Shaping an antibody Fv against a DUF982 domain protein

The site on this DUF982 domain-containing protein from Rhizobiaceae posed a problem of mixed chemistry. Acidic and hydrophobic side chains lay along a helix, with arginines on a nearby loop and a second helical stretch, so a binder had to accommodate both charges while covering nonpolar surface. All structures and binding effects described here were computed, and none was measured.

Target sequence: MTEADFTWNVPVELELPCGLTRRFLNAYDALDFLDAEWPTRRGPAYERALRLCRNALRGARAAELARSAFIAAADEAGMRQCSNPRKQMVSFLPRARSAVA

Starting Fv: VH: EVQLQESGPSLVKPSQTLSLTCSVTGDSITSHFWSWIRKFPGNKLEYMGYISPAGETYYHPSLKSRISITRDTSKNQYYLQLNSVTTEDTATYYCARRRLDYWGQGTSVTVSS VL: DIVLTQSPATLSVTPGDSVSLSCRASQSVFRDLHWYQQKSHESPRLLIKYAKIKLSGIPSRFSGSGSGTDFTLSINSVETEDFGMYFCQQRWEEPLTFGGGTKLEIK

A model of the two together, with the target as the first chain:
Amino acid sequence: MTEADFTWNVPVELELPCGLTRRFLNAYDALDFLDAEWPTRRGPAYERALRLCRNALRGARAAELARSAFIAAADEAGMRQCSNPRKQMVSFLPRARSAVA
Amino acid sequence: EVQLQESGPSLVKPSQTLSLTCSVTGDSITSHFWSWIRKFPGNKLEYMGYISPAGETYYHPSLKSRISITRDTSKNQYYLQLNSVTTEDTATYYCARRRLDYWGQGTSVTVSS
Amino acid sequence: DIVLTQSPATLSVTPGDSVSLSCRASQSVFRDLHWYQQKSHESPRLLIKYAKIKLSGIPSRFSGSGSGTDFTLSINSVETEDFGMYFCQQRWEEPLTFGGGTKLEIK
């Protein structure tokens, strides 16, 4: 199975409560985290993220919608997105080399 | 490396309560969901339930009236309590992370008079 | 509850044979199907998650296929360390359930 079918255009990087950074490349990575590692009580944004990430298991086309929902769930749980000091500049530039595993 | 170790009695009498401990090293029990699974004679596996980082629990419906999963975060341990056991509860009991990627070695429990 | 039916119950093979183990779900679990190996006197070991994704360190001779209700674990050129029990497991719907297992044994 190729990961390219389900890889998000831009990975999500979160600072976990333990202080470590975790990188999520696709909805499968997110599901593993939602289902087994979620650090807080499960609120409405968690439930939406779970539902949308599960759509990837059905072959759903809304991979970027699942990504947005996962970010919203992380925000609800107080996990901030980790980005370099130049977050605005990095997100503006195309991710030409995102095929690296 | 994450390691899990079950401990508790190997023999329990019918109608008594089975109490098991899972000791976790290499990971904080508040960073994952933690599970109990049992394997009956004949190789049948049953997922019994979990406890979450937030302390929320889930129990298999057939066990819900008899099961309790708790934890002590200061000891990095979590526990299984199964009330009113019968010989049908004879099994090897495993603790595991919810992803089931790290399992303990298992502890054999026999329920008999 | 989602029932997972594994077949055959026992596979007797010689090292070097290629085999396929079947897991059939009573309703669709989409890709939320996972494969475990359990050797004698050991705890289960996760081999494949989400039907097709091998975990790090799993030999290339193992592969998974399928979605929905029909799933296959394939072992190309069985080695002596591969003998043991193989279980499928679904996480789509609680309670999480396991298949009854396939015993892979030496002929």

Numbering runs sequentially along each chain. Binder residues are marked VH or VL, and unmarked residues belong to the target. Each step was compared with the baseline, the best design up to that point.

Step 1. Variant VL F30M had lower predicted affinity than the baseline. In CDR-L1, phenylalanine had packed against L57 and R58, whereas methionine reached only R58. The flexible chain probably covered this patch less well than the ring.

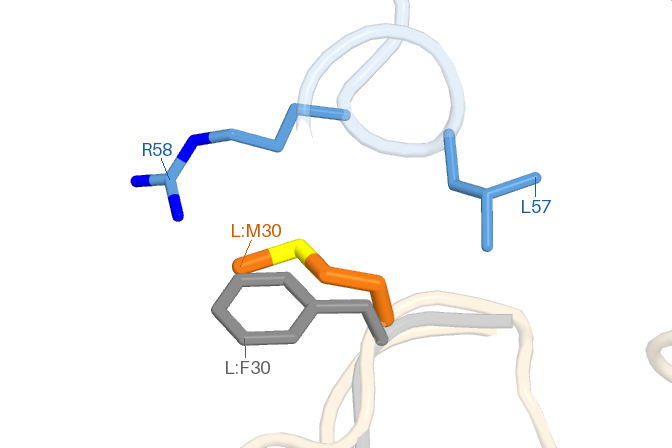
VL F30M near target L57 and R58, with the old side chain gray, the new one orange and target residues blue. The close-ups each come from a single predicted structure, whose polar contacts are dashed; the text goes by what most predictions agree on, which may be fewer bonds.

Step 2. Swapping in VL K54R left predicted binding about the same. This CDR-L2 replacement preserved the positive charge, and neither side chain made steady contact with the target.

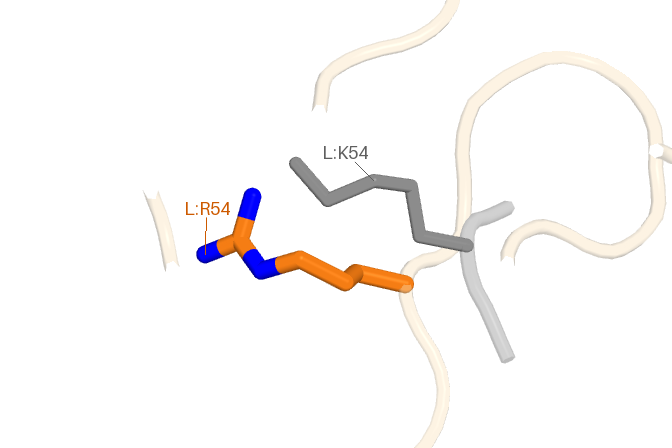
VL K54R, with no target residue close enough to draw.

Step 3. The VL L55M variant was modelled to bind about as well as the baseline. Like its neighbour, this position had no lasting target contact before or after.

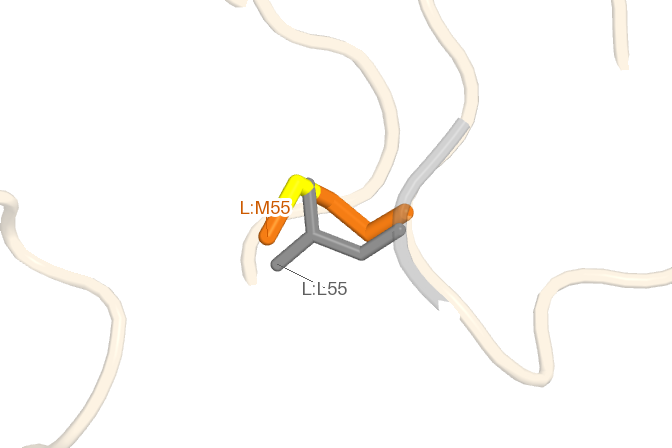
VL L55M, with no target residue within drawing range.

Step 4. VL F30N lowered predicted affinity. Asparagine kept the R58 contact and hydrogen-bonded to the backbone of R54, while VH Y50 gained packing on R42. These gains apparently did not repay the lost contact with L57.

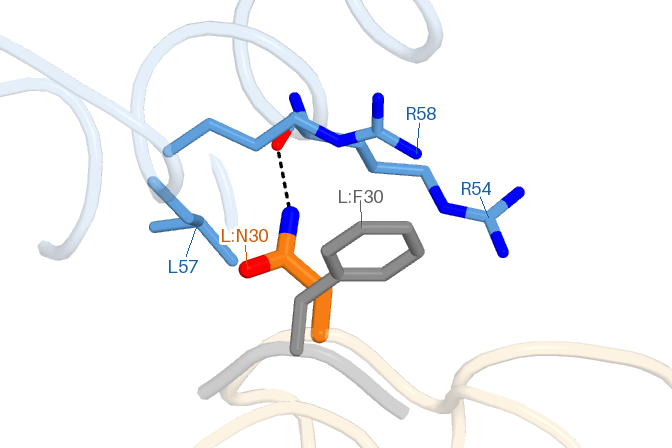
VL F30N beside target R54, L57 and R58.

Step 5. With VH S31L, VL F30L and VL R91M swapped in, the binder ended up weaker in the prediction. VH L31 only grazed the target, as serine had, and VL L30 lost L57. In CDR-L3, VL M91 formed a hydrogen bond from its backbone to R54 but gave up arginine's salt bridges to D32 and D35. Leaving those acids with one partner fewer was a plausible cost, though the replacements were not separated.

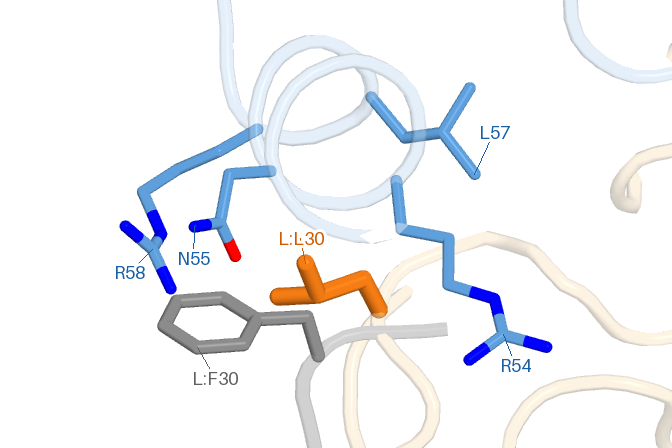
VL F30L with target R54, N55, L57 and R58.

Step 6. The VH E56Y variant was predicted to bind far worse than the baseline. The CDR-H2 glutamate had formed salt bridges with R41 and R42, which a bulky, neutral tyrosine could not reproduce. No reliable complex emerged, so lost charge pairing remained an inferred cause.

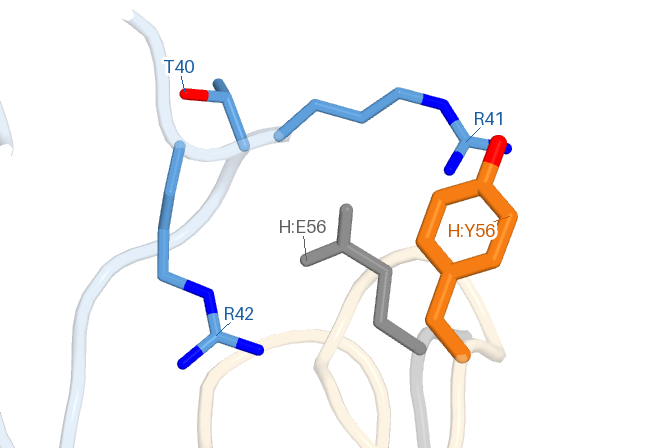
VH E56Y laid onto the earlier design's pose, near target T40, R41 and R42.

Step 7. The combination of VH H32K, VL R31T and VL Y50F had much lower predicted affinity. VH H32 had packed on E37, and VL R31 had touched F6 and hydrogen-bonded to Y28. VL Y50 had lain against Y28, L31, D32 and L57, with a hydrogen bond to D32 that phenylalanine could not supply. The variant's placement was too uncertain to assign blame.

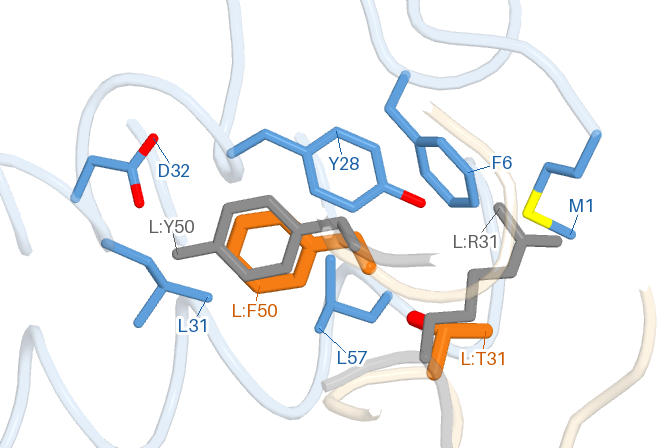
VL Y50F and VL R31T among target F6, Y28, L31, D32 and L57.

Step 8. Swapping in VH E56V, VL D32I and VL W92E gave a weaker predicted binder. Isoleucine added packing on R54, but valine lost the salt bridges to R41 and R42. VL E92 merely brushed R54, where tryptophan had covered R54, L57 and R58. Contacts with W38, T40 and F6 also dropped away elsewhere, suggesting a broadly loosened interface.

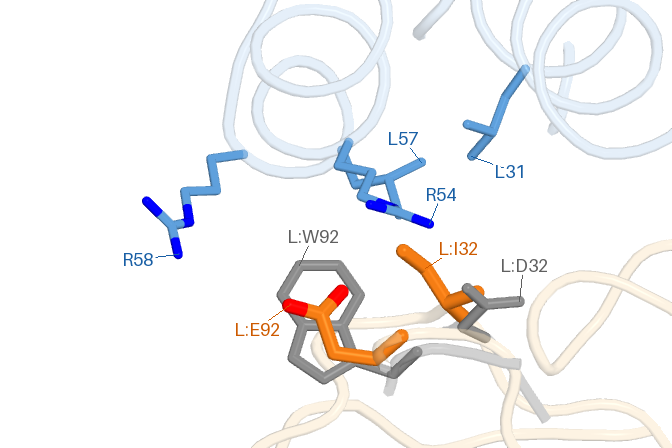
VL W92E and VL D32I near target L31, R54, L57 and R58.

Step 9. The variant carrying VH Y50E, VL D32E and VL Y50W was modelled as a far worse binder, with no dependable pose. The original residues had hydrogen-bonded to R42, touched L57 and nestled against the acidic helix, respectively. Tryptophan may have fitted poorly at that helix, but its effect was not isolated.

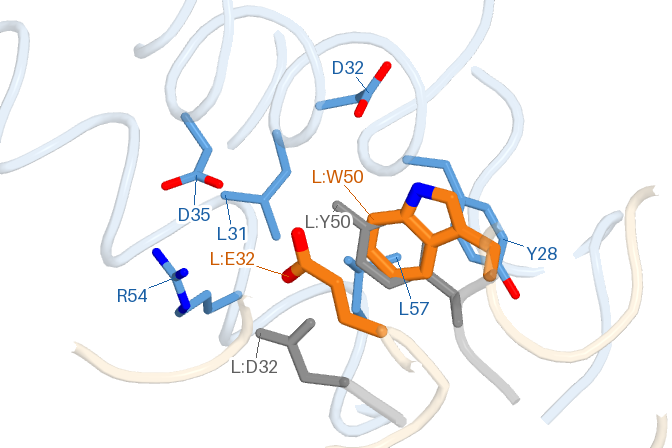
VL Y50W and VL D32E with target Y28, L31, D32, D35 and L57.

Step 10. Together, VH P53I, VL Y50N and VL I53N sharply lowered predicted affinity. The proline had rested on W38 and P39, and both VL residues on Y28. Two small, polar asparagines probably removed useful hydrophobic cover, although the complex could not be modelled reliably enough to tell.

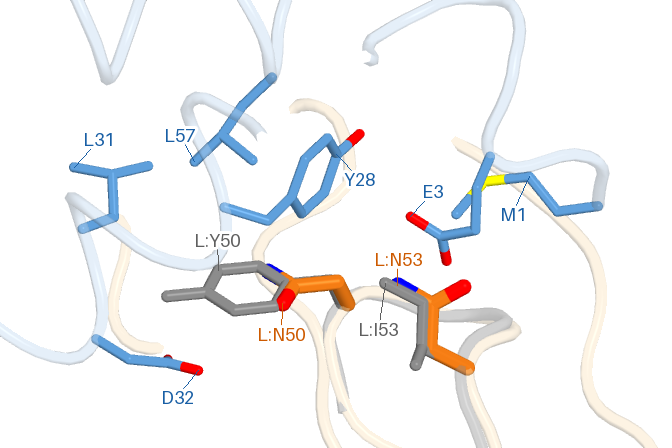
VL Y50N and VL I53N laid onto the earlier design's pose, near target Y28, L31, D32 and L57.

Step 11. Swapping in VH F33D weakened predicted binding. The CDR-H1 ring had packed on A36, E37, W38 and R42. Aspartate kept the A36 packing and main-chain hydrogen bond and formed a salt bridge with R42, but the pose shifted. VH Y50 and VH E56 lost their bonds to R42, and VH A54 left T40. The new charge pair seemingly displaced existing interactions while sacrificing the ring's packing.

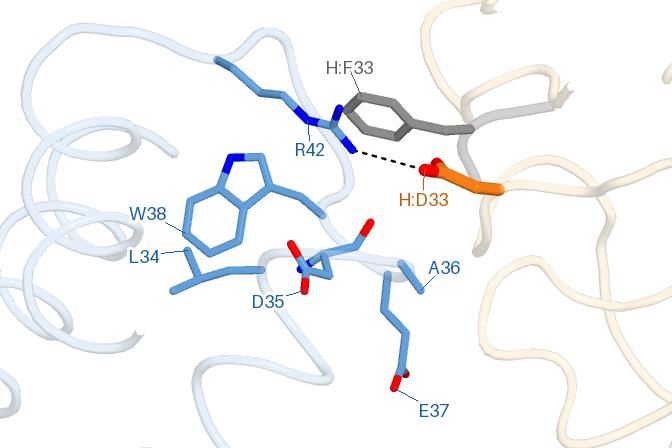
VH F33D beside target A36, E37, W38 and R42.

Step 12. The VH Y50W variant was about as good a predicted binder as the baseline. Tryptophan packed against R42 where tyrosine had hydrogen-bonded to it, and VH R98 gained packing on D35. The exchange appeared roughly even, and tyrosine stayed.

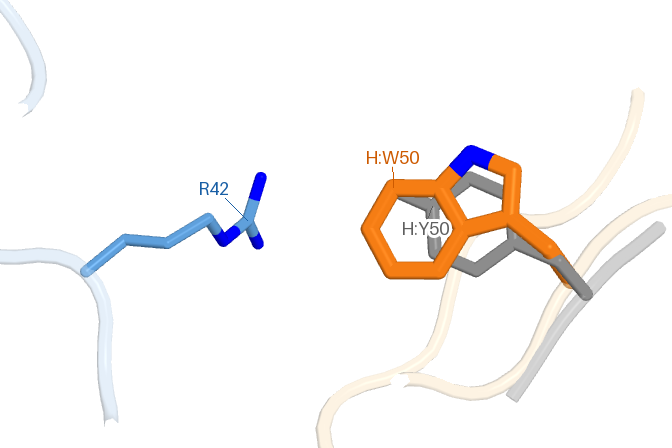
VH Y50W next to target R42.

Step 13. Variant VH F33D, VL Y50F and VL R91H had far lower predicted affinity and no trustworthy pose. Besides repeating the loss of the VH ring, it removed a hydroxyl that had bonded to D32 and an arginine that had paired with D32 and D35. Histidine, usually neutral, was probably a poor partner for those acids.

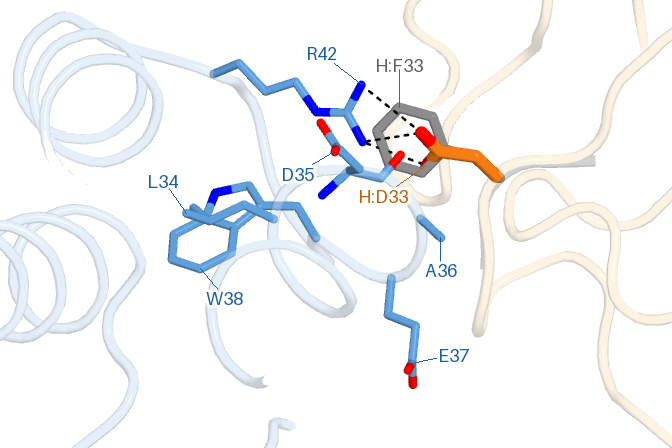
VH F33D with target D35, A36, E37, W38 and R42.

Step 14. With VL F30Q, VL D32V and VL R91K swapped in, the binder ended up stronger in the prediction, and all three entered the baseline. Glutamine hydrogen-bonded to N55, while valine only skimmed R54 and L57. Lysine kept the D35 salt bridge, lost the one to D32, and bonded through its backbone to R54. On A36, VH H32 gained the packing that VH R99 lost. Retaining a cation while removing an aspartate near the acidic helix may have helped, but no single replacement could be credited. Phenylalanine at VL 30 was evidently dispensable in this combination.

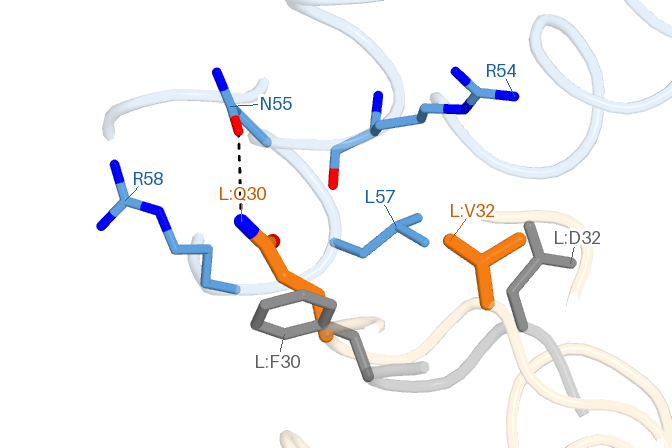
VL F30Q and VL D32V near target R54, N55, L57 and R58.

Step 15. The VL I53L variant was predicted to bind about as well as the new baseline and was not retained. Leucine preserved the Y28 packing and also reached E3, suggesting that either aliphatic shape suited this position.

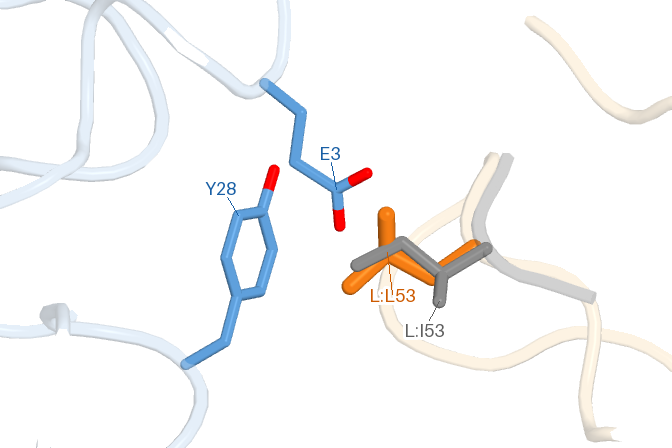
VL I53L beside target E3 and Y28.

Step 16. VH P53V raised predicted affinity and was carried forward. In the baseline, proline had packed only on P39, whereas valine met E37, W38 and P39. Its compact, branched side chain probably filled this spot more fully. Elsewhere, VL R31 exchanged L57 packing for a hydrogen bond to Y28, and VL K91 lost its bond to R54.

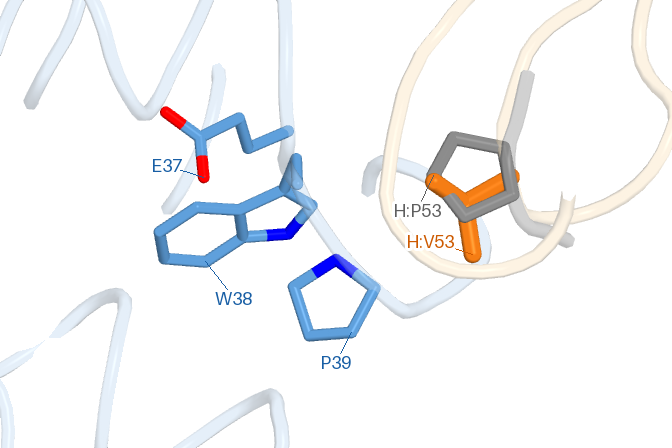
VH P53V against target E37, W38 and P39.

Step 17. Swapping in VL W92Y left predicted binding about level, so tryptophan stayed. Both residues packed on R54 and bonded to it through their backbone, suggesting that the smaller ring sufficed. Nearby VL residues gained contacts with R54 and L57 and lost one with R58.

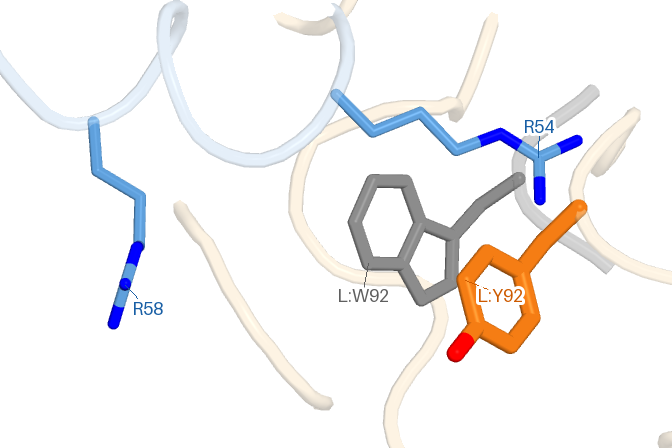
VL W92Y near target R54 and R58.

Step 18. The VH R99S variant was modelled to bind much like the baseline and was not kept. The CDR-H3 arginine had formed salt bridges with D32 and E37 but sat close to the like-charged R22, while serine only grazed A36. Relief of that repulsion may have offset the lost attraction.

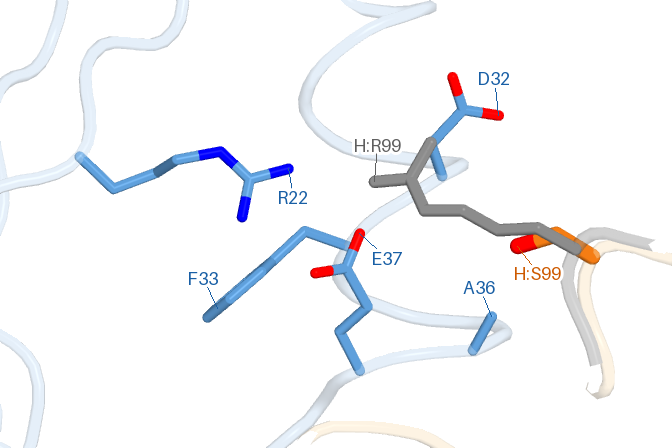
VH R99S with target R22, D32, A36 and E37.

The best design overall came from step 16. It carried VL F30Q, VL D32V, VL R91K and VH P53V, had a confidently modelled interface, and was predicted to bind better than the starting Fv.

Final Fv: VH: EVQLQESGPSLVKPSQTLSLTCSVTGDSITSHFWSWIRKFPGNKLEYMGYISVAGETYYHPSLKSRISITRDTSKNQYYLQLNSVTTEDTATYYCARRRLDYWGQGTSVTVSS VL: DIVLTQSPATLSVTPGDSVSLSCRASQSVQRVLHWYQQKSHESPRLLIKYAKIKLSGIPSRFSGSGSGTDFTLSINSVETEDFGMYFCQQKWEEPLTFGGGTKLEIK

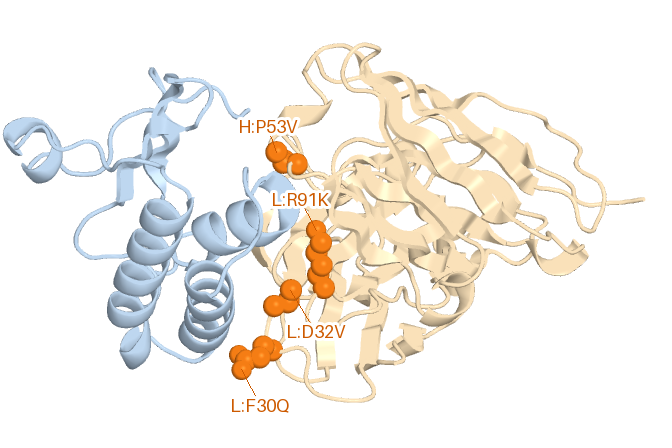
The final complex, with the target pale blue, the binder pale orange and side chains that differ from the start as orange spheres.

For this target, the predictions favored an acid at VH 56 facing R41 and R42, an aromatic ring at VH 33 over A36 to W38, and valine over proline at VH 53. Along the acidic helix they favored tyrosine at VL 50 and a cation at VL 91, although both were changed only in combinations. VH R98 and VL K49 supplied further salt bridges to D35 and D32 but were never varied. Glutamine at VL 30 and valine at VL 32 were favored as a set with VL K91, and in the final model the glutamine rested on R58 without its earlier bond to N55.

Either tyrosine or tryptophan served at VH 50 and VL 92, while the replacements tried at VL 53 to 55 and VH 99 mattered little. The predictions argued against neutralizing VH 56, placing methionine or asparagine alone at VL 30, and trading the well-packed VH 33 ring for a salt bridge to an arginine that already had partners.